Student: The target is 1,4-dihydroxy-2-naphthoyl-CoA hydrolase, from Pirellulaceae.
Target sequence: MTNSSFPIVSDGSDEPSEPSFVTKRRVEFRDTDAAGIVHFSAFFPMMESAEHAFLRASGLSVMQEQESGGSLTWPRVAASCDYLSAARFEDVLQIALFVDHLGTKSVRYRFEFSRDGQPIAVGKLTAVCCHFLAGKLTSVVIPDSVREAISTPVRDS
Starting binder: GEEEEELEELLEELDELEEEIRSTDDAFDVFEDGFDVFLILVNGKLKLPEAARFWQAYQRYASDESTPDGRQARAQFLAAIAAMKAELRRQQ

The two are predicted to dock like this:
């Protein structure tokens, strides 16, 4: 039992002040432009990787097969990133993931990128829980076990 | 047939979406219902020129929570919904 006051994600009125998951990523040459500064588009794959790591640490997967057939999946309905400072080749970025909102069928993640405590970027992803079967997507209520897992802070493994 | 059922389903969903936009402060309920409109279009066979306008307005509305004034984005989304409903009724 943690003594952390990780907030339980509310019905959308408050953003949590403590992350649900934290991971680190070194800026590689492929992430940068000719000046050695992280290209703006590189943050989106970093956000997706951090989300996937969070899900795995929580015992979930991005495409979670169902006994009844098909898979639960999380189509993205919105993504954005605000750039605050430059990050450079060889920087080690801390990526803090917050679950800003957990709705009936949807989730919104916020990703705070930092280096040595300096804010670098803030990203956001919104996704809807869907069942994918036979080439069709249907939105579904987030299953209780998935909701509990996403609501529970977890350490990077 | 299937296209008529899809048209009626889409009109019903658009009506529900309009009501929700006017009655709730929770943007995520709107995201979920707006995405259901997208799923009806993707899964079905209706061809609506207005779908692009709807999707652009939906994405703008979904992104605008970080600005001090979401009123313009909300009005544009309601206008896009109305345009789609008008086209659907014309196709009936």
């Amino acid at each position: 039992m943690t003594n952390s006051s990780f907030p339980i994600v509310s019905d959308g009125s408050d953003e949590p002040s403590e992350p649900s998951f934290v991971t680190k990523r070194r800026v590689e040459f492929r992430d940068t432009d000719a000046a050695g500064i992280v290209h703006f588009s590189a943050f989106f794959p970093m956000m997706e990787s951090a989300e996937h790591a969070f899900l795995r640490a929580s015992g979930l997967s991005v495409m979670q097969e169902q006994e009844s057939g098909g898979s639960l999946t999380w189509p993205r309905v919105a993504a954005s990133c605000d750039y605050l400072s430059a990050a450079r080749f060889e920087d080690v970025l801390q990526i803090a993931l917050f679950v800003d909102h957990l709705g009936t069928k949807s989730v919104r993640y916020r990703f705070e990128f930092s280096r040595d405590g300096q804010p670098i970027a803030v990203g956001k992803l919104t996704a809807v829980c869907c069942h994918f079967l036979a080439g069709k997507l249907t939105s579904v209520v987030i299953p209780d076990s998935v909701r509990e897992a996403i609501s529970t802070p977890v350490r990077d493994s | 047939g299937e296209e008529e059922e899809e048209l009626e389903e889409l009109l019903e969903e658009l009506d529900e979406l309009e009501e929700e936009i006017r009655s709730t402060d929770d943007a995520f309920d709107v995201f979920e219902d707006g995405f259901d409109v997208f799923l009806i279009l993707v899964n079905g066979k209706l061809k609506l020129p207005e779908a692009a306008r709807f999707w652009q307005a939906y994405q703008r509305y979904a992104s605008d929570e970080s600005t001090p004034d979401g009123r313009q984005a909300r009005a544009q989304f309601l206008a896009a919904i109305a345009a789609m409903k008008a086209e659907l009724r014309r196709q009936q």
Every structure and every binding effect we discuss is a computed prediction, not a measurement. I wonder if you could help me understand the effect of E32Q/L39W on how well the binder recognises the target.

Tutor: Recognition is predicted to suffer. Both positions are on the binder's helix 2. E32 hydrogen-bonds to the side chain of the target's S106 and to the backbone of its T104, K105 and S106, while L39 packs against the target's L137, T138 and S139. The model gives no reliable placement for Q32 or W39, so their contacts can't be read. Glutamine lacks the negative charge that probably suits a site beside K105, but the pair doesn't show which edit does the harm. The starting design remains the best design so far.

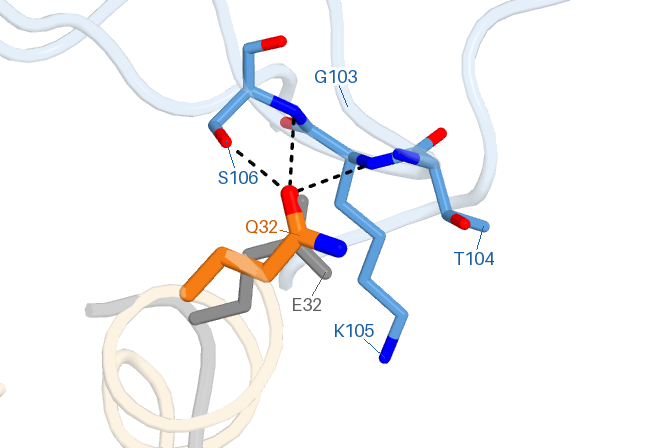
Close-up of E32Q, with the old side chain in gray, the new one in orange, and the target's G103, T104, K105 and S106 in blue. Throughout, dashed lines are the polar contacts of just the one model drawn; the description keeps to bonds found in a majority of the models.

Student: Does F35V improve binding to the target?

Tutor: No, it is predicted to make binding worse. F35, also on helix 2, sits against the target's P75, V77, V128 and C130, a largely greasy patch. Where V35 would settle is uncertain in the model. A likely reason is size: valine is also greasy, but it is smaller and has less surface to cover that patch. The variant is set aside.

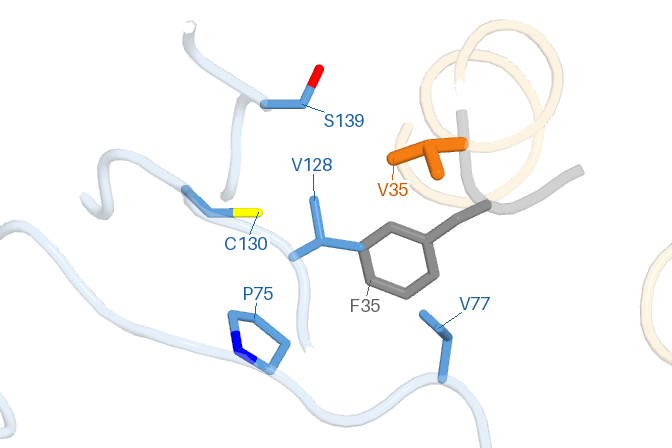
Close-up of F35V with the target's P75, V77, V128, C130 and S139.

Student: How is the thermodynamic favourability of binding affected by E65D?

Tutor: It is predicted to stay about the same. E65 lies in a binder loop and forms a salt bridge with the target's R108. D65 keeps that salt bridge and adds one to the target's K124, while the backbone of the binder's A62 gains a hydrogen bond to R108. The preserved negative charge probably explains why little changes. The extra contacts bring no predicted gain, and E65 stays in the best design so far.

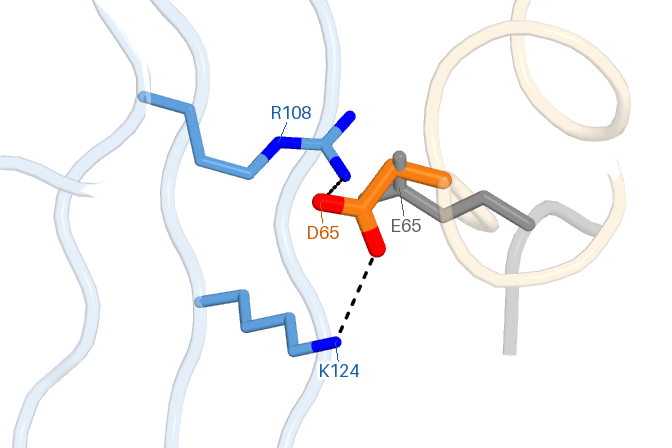
Close-up of E65D with the target's R108 and K124.

Student: I hope you don't mind my asking, but does E32L/F35V reduce how well the binder holds onto the target?

Tutor: Yes, the predicted hold is far weaker. This variant removes E32's hydrogen bonds to T104, K105 and S106 along with F35's broad contact on P75, V77, V128 and C130. Neither new side chain has a dependable modelled position. F35V alone is predicted to be worse, though not by this much, so E32L probably adds harm: leucine's side chain cannot form hydrogen bonds. The best design so far is unchanged.

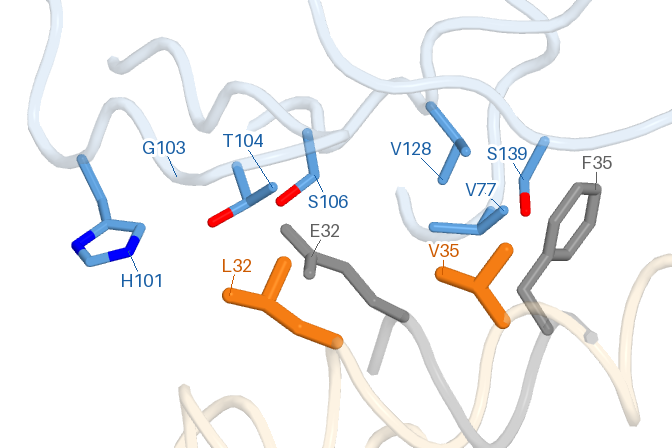
Close-up of E32L/F35V with the target's V77, H101, G103, T104, S106, V128 and S139.

Student: I wonder if you could help me understand the effect of L39R on how well the binder recognises the target.

Tutor: Recognition is predicted to suffer badly. L39 rests on the target's L137, T138 and S139, and this time it is the only residue changed. The model can't place R39 with confidence. The likely problem is a long, positively charged side chain replacing a compact greasy one beside L137. L39 is kept.

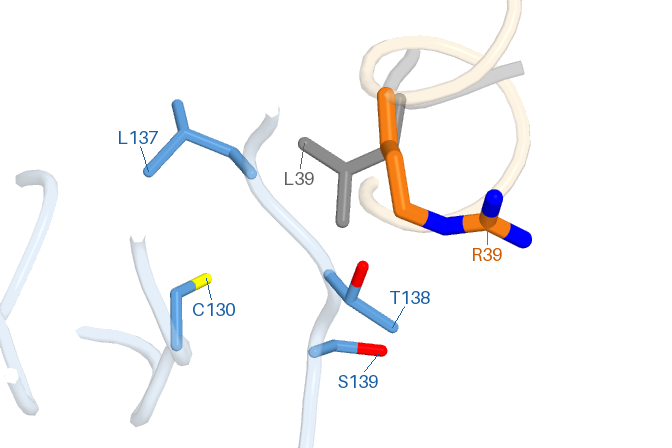
Close-up of L39R with the target's C130, L137, T138 and S139.

Student: Does D26Q/L39V improve binding to the target?

Tutor: No, the prediction is worse binding. D26, in a binder loop, makes only marginal contact with the target's D11 and H101, whereas L39 packs on L137, T138 and S139. The new contacts of Q26 and V39 are too uncertain to interpret. Valine's smaller size may leave L39's site less well filled, but D26Q could also contribute. Neither edit is carried forward.

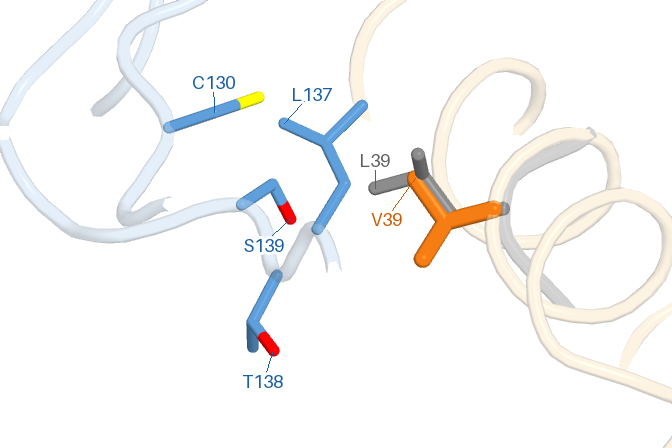
Close-up of L39V with the target's C130, L137, T138 and S139.

Student: How is the thermodynamic favourability of binding affected by Y58L/E65I?

Tutor: It is predicted to go up, and this variant becomes the best design so far. On paper, it gives up contacts: Y58, on helix 3, loses its packing on the target's V77, E65 loses its salt bridge with R108, and F28 no longer packs on R108. In return, the side chain of the binder's Q59 hydrogen-bonds to the backbone of V77, and A62's backbone bonds to R108. Those gains may help, but the contacts don't fully explain the improvement, and the two edits aren't separated.

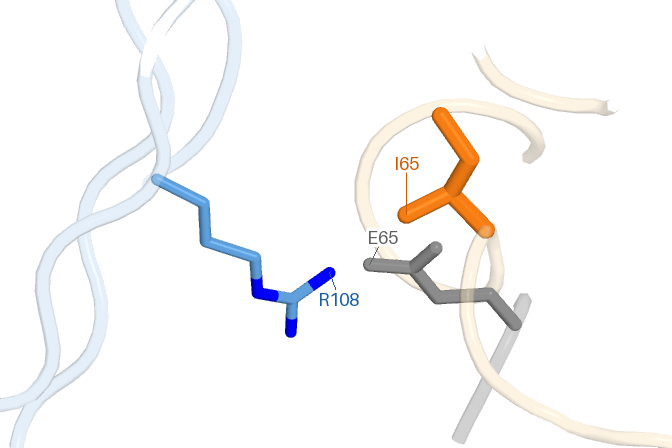
Close-up of E65I beside the target's R108, with the old binder laid onto the new pose.

Student: I hope you don't mind my asking, but does D25T/S63Q reduce how well the binder holds onto the target?

Tutor: No, the hold is predicted to become firmer, and both edits are carried forward. D25, in a loop, has no steady contact with the target before or after the change. S63, on helix 3, is only marginally in touch with the target's A78 and R108. Q63 packs on A78, its side chain hydrogen-bonds to the backbone of A79, and its own backbone bonds to R108. Glutamine's longer polar side chain plausibly accounts for the added reach, though D25T hasn't been tested alone.

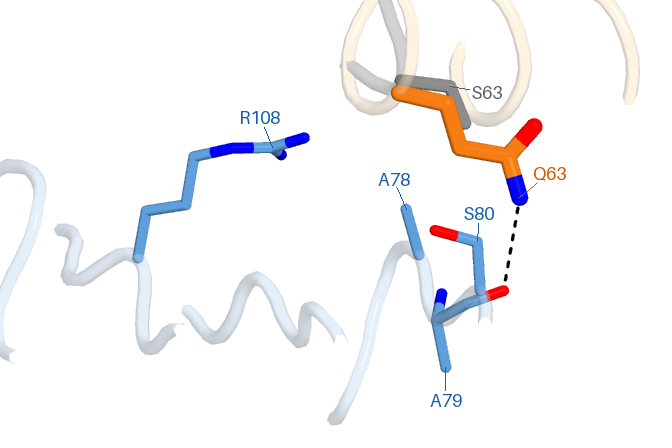
Close-up of S63Q with the target's A78, A79, S80 and R108.

Student: I wonder if you could help me understand the effect of F28W on how well the binder recognises the target.

Tutor: Recognition is predicted to improve, so W28 joins the best design so far. F28, on helix 2, packs on the target's H101 and R108. W28 keeps both contacts and adds T126. The larger aromatic side chain probably covers more of the target's surface, and as a single edit it can take the credit for the predicted gain.

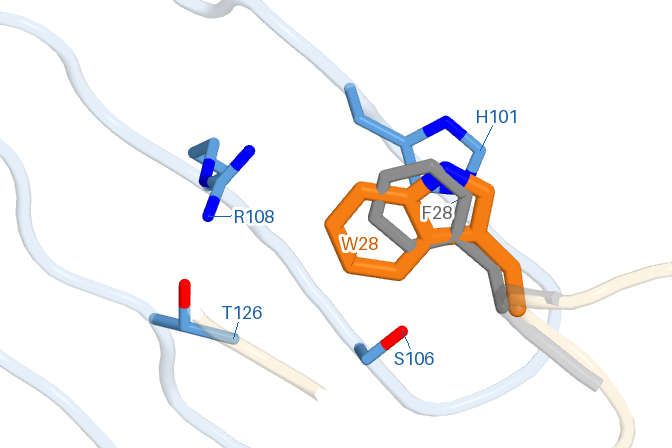
Close-up of F28W with the target's H101, S106, R108 and T126.

Student: Does T24S/N43E improve binding to the target?

Tutor: No, it is predicted to make binding worse. T24, in a loop, has no steady contact with the target either way. N43, on helix 2, packs on the target's K136 and hydrogen-bonds to the backbone of L137; E43 keeps the packing but loses that bond. Elsewhere, F35 gains contact with S139, and Q63 gains packing on A78 and a bond to A79's backbone. The lost bond at L137 may outweigh these gains. The best design so far keeps T24 and N43.

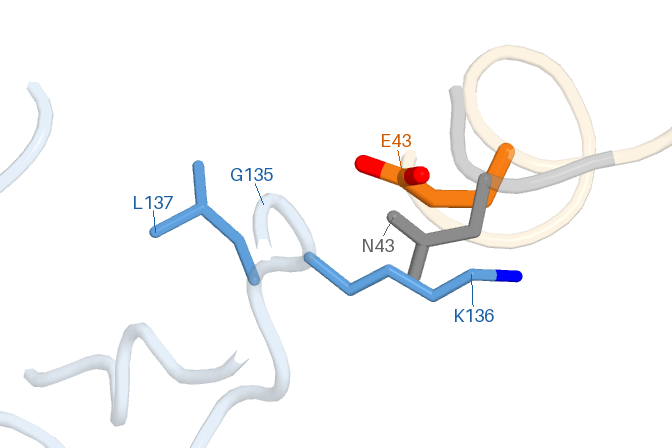
Close-up of N43E with the target's G135, K136 and L137.

Student: How is the thermodynamic favourability of binding affected by T24S alone?

Tutor: It is predicted to be about the same. Neither T24 nor S24 has a steady contact with the target, and the two side chains are both small and polar. Since this edit has little predicted effect by itself, the loss with T24S/N43E points to N43E. The best design so far still carries T24.

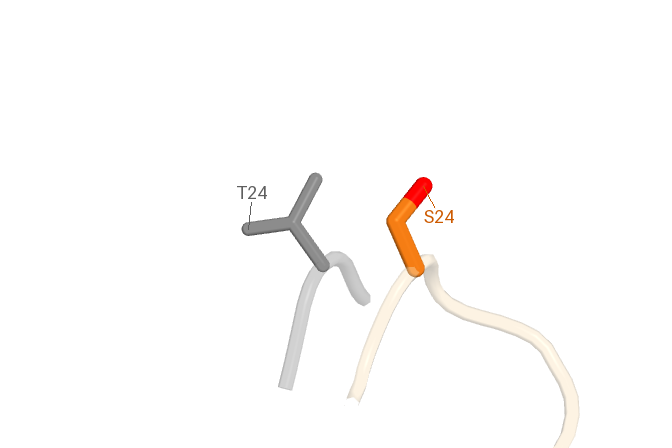
Close-up of T24S, with no target residue close enough to be drawn.

Student: I hope you don't mind my asking, but does L39D/Q63M reduce how well the binder holds onto the target?

Tutor: Yes, the hold is predicted to be far weaker. D39 still packs on the target's T138 and S139 and even hydrogen-bonds to S139, but it loses L137. M63 packs on A78, yet the backbone bond from position 63 to R108 disappears. F35 gains contact with S139, and N43 a bond to T138. A negative charge probably suits the spot beside L137 poorly, whatever bonds it makes, but Q63M may share the blame. Both edits are dropped.

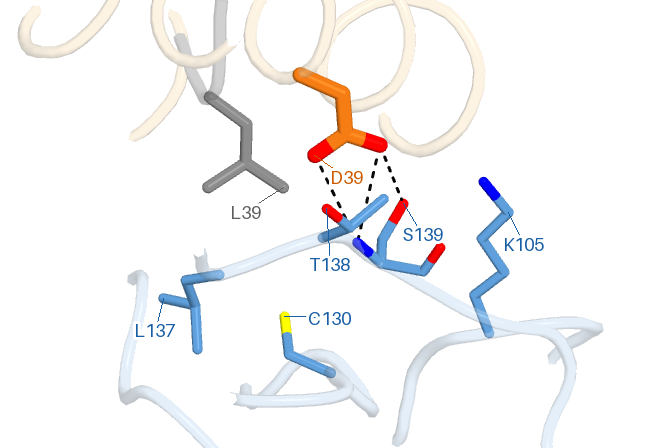
Close-up of L39D with the target's K105, C130, L137, T138 and S139.

Student: I wonder if you could help me understand the effect of E4Q on how well the binder recognises the target.

Tutor: Recognition is predicted to look essentially the same. Position 4, on helix 1, has no steady contact with the target as either E4 or Q4, so losing the charge there probably matters little to the interface. E4 stays.

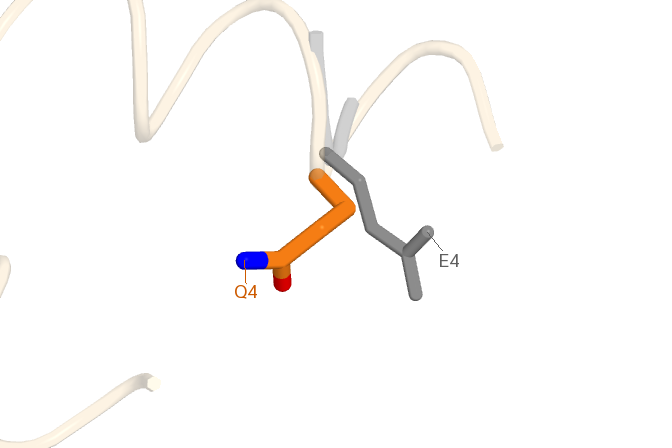
Close-up of E4Q, with no target residue close enough to be drawn.

Student: Does W55M improve binding to the target?

Tutor: No, the prediction is worse binding. W55, on helix 3, packs on the target's V77, and M55 has no steady contact at all. On helix 2, F31 also loses its contact with S106, and E32 its packing on T104. Methionine is greasy too, but it lacks tryptophan's broad aromatic surface, which is probably what V77 favors here. W55 is kept.

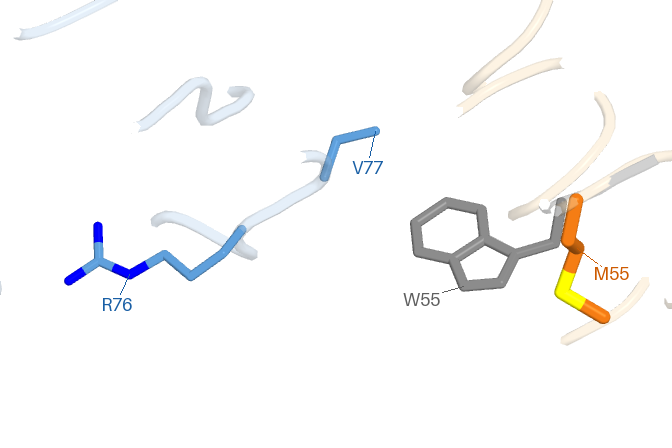
Close-up of W55M with the target's R76 and V77.

Student: How is the thermodynamic favourability of binding affected by D36S/R74A?

Tutor: It is predicted to be about the same. D36, on helix 2, forms a salt bridge with the target's K105 and a hydrogen bond to S139. S36 keeps only the hydrogen bond, as serine carries no charge. R74, on helix 4, has no steady contact before or after. The salt bridge therefore seems to add little, although a paired variant could hide opposing effects. Neither edit is adopted.

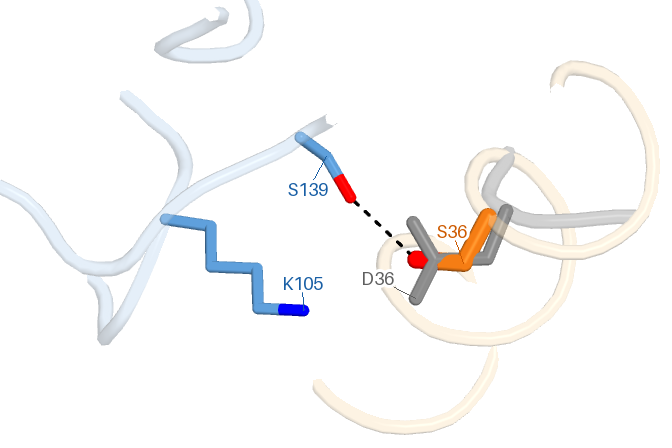
Close-up of D36S with the target's K105 and S139.

Student: I hope you don't mind my asking, but does Q59L/D64I reduce how well the binder holds onto the target?

Tutor: Yes, the predicted hold is much weaker. Both residues are on helix 3. Q59 packs on V77 and hydrogen-bonds to its backbone, but L59 only grazes it. D64 swaps a marginal contact with the target's R108 for an equally marginal one with V9. The whole binder also shifts, and F31 loses S106 while Q63's backbone loses R108. Leucine's inability to replace Q59's side-chain bond is a likely factor, but D64I isn't ruled out. The best design so far stands.

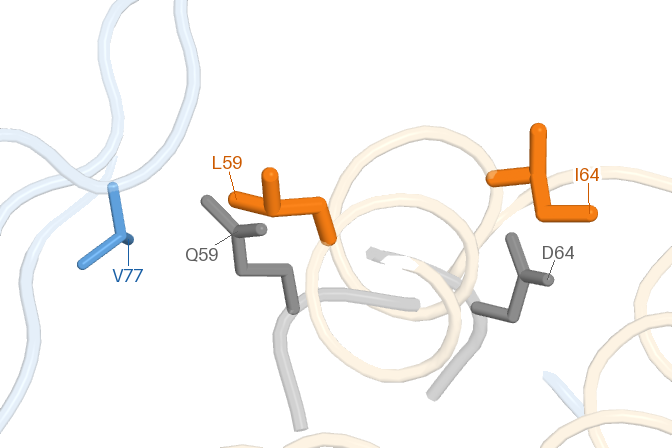
Close-up of Q59L/D64I with the target's V77.

Student: I wonder if you could help me understand the effect of E32D/F35Q on how well the binder recognises the target.

Tutor: Recognition is predicted to suffer severely. E32's bonds to T104, K105 and S106 and F35's packing on P75, V77, V128 and C130 are both at stake, and the model offers no trustworthy position for D32 or Q35. Aspartate keeps the charge but is shorter, and glutamine puts a polar group against a mostly greasy patch. Either could be responsible. Neither is carried forward.

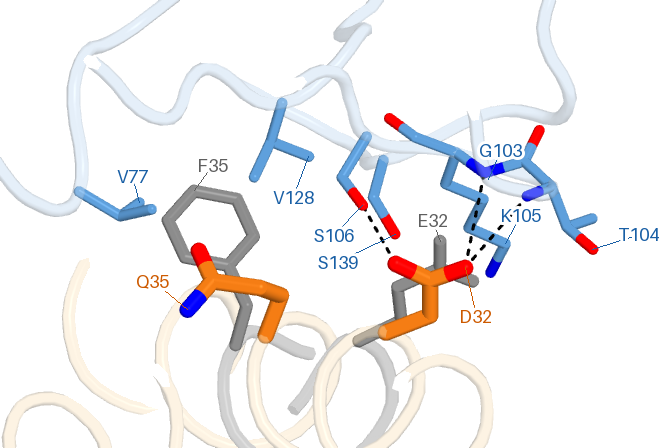
Close-up of E32D/F35Q with the target's V77, G103, T104, K105, S106, V128 and S139.

Student: Which design is the overall best, then, and what does this target want from a binder?

Tutor: The overall best is the starting binder with Y58L/E65I, D25T/S63Q and F28W, and it is predicted to bind far better than the start.
Final binder: GEEEEELEELLEELDELEEEIRSTTDAWDVFEDGFDVFLILVNGKLKLPEAARFWQALQRYAQDISTPDGRQARAQFLAAIAAMKAELRRQQ

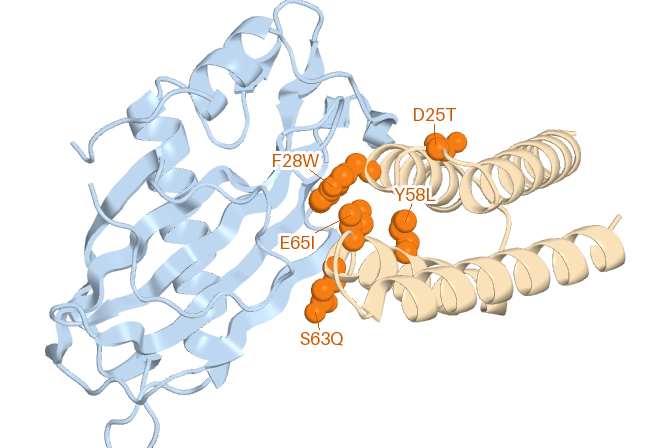
The whole final complex, with the target in pale blue, the binder in pale orange, and the side chains that differ from the start as orange spheres.

The predictions favor a helix 2 that is greasy where it meets greasy surface and polar where it meets exposed backbone. Position 28 favors a large aromatic, with tryptophan ahead of phenylalanine against H101, R108 and T126. Position 35 favors phenylalanine over P75, V77, V128 and C130; valine alone is worse. Position 39 favors leucine beside L137: arginine alone is far worse, and tryptophan, valine and aspartate all appear in losing pairs. Position 32 favors glutamate for T104, K105 and S106, though its replacements were only tried alongside other edits. At position 43, asparagine's bond to L137's backbone looks worth keeping.

On helix 3, position 55 favors tryptophan against V77. Glutamine looks useful at 59, for V77's backbone, and at 63, near A78 and R108, but neither is isolated.

Salt bridges appear less decisive. The one from position 65 to R108 is absent from the best design, and losing the one from position 36 to K105 costs little in the pair tried. What the predictions advise against is putting charge at 39, shrinking or polarising 35, or giving up the side-chain bonds to the target's backbone from 32, 43 and 59. Edits at positions 4 and 24, which have no steady contact with the target, are predicted to change little.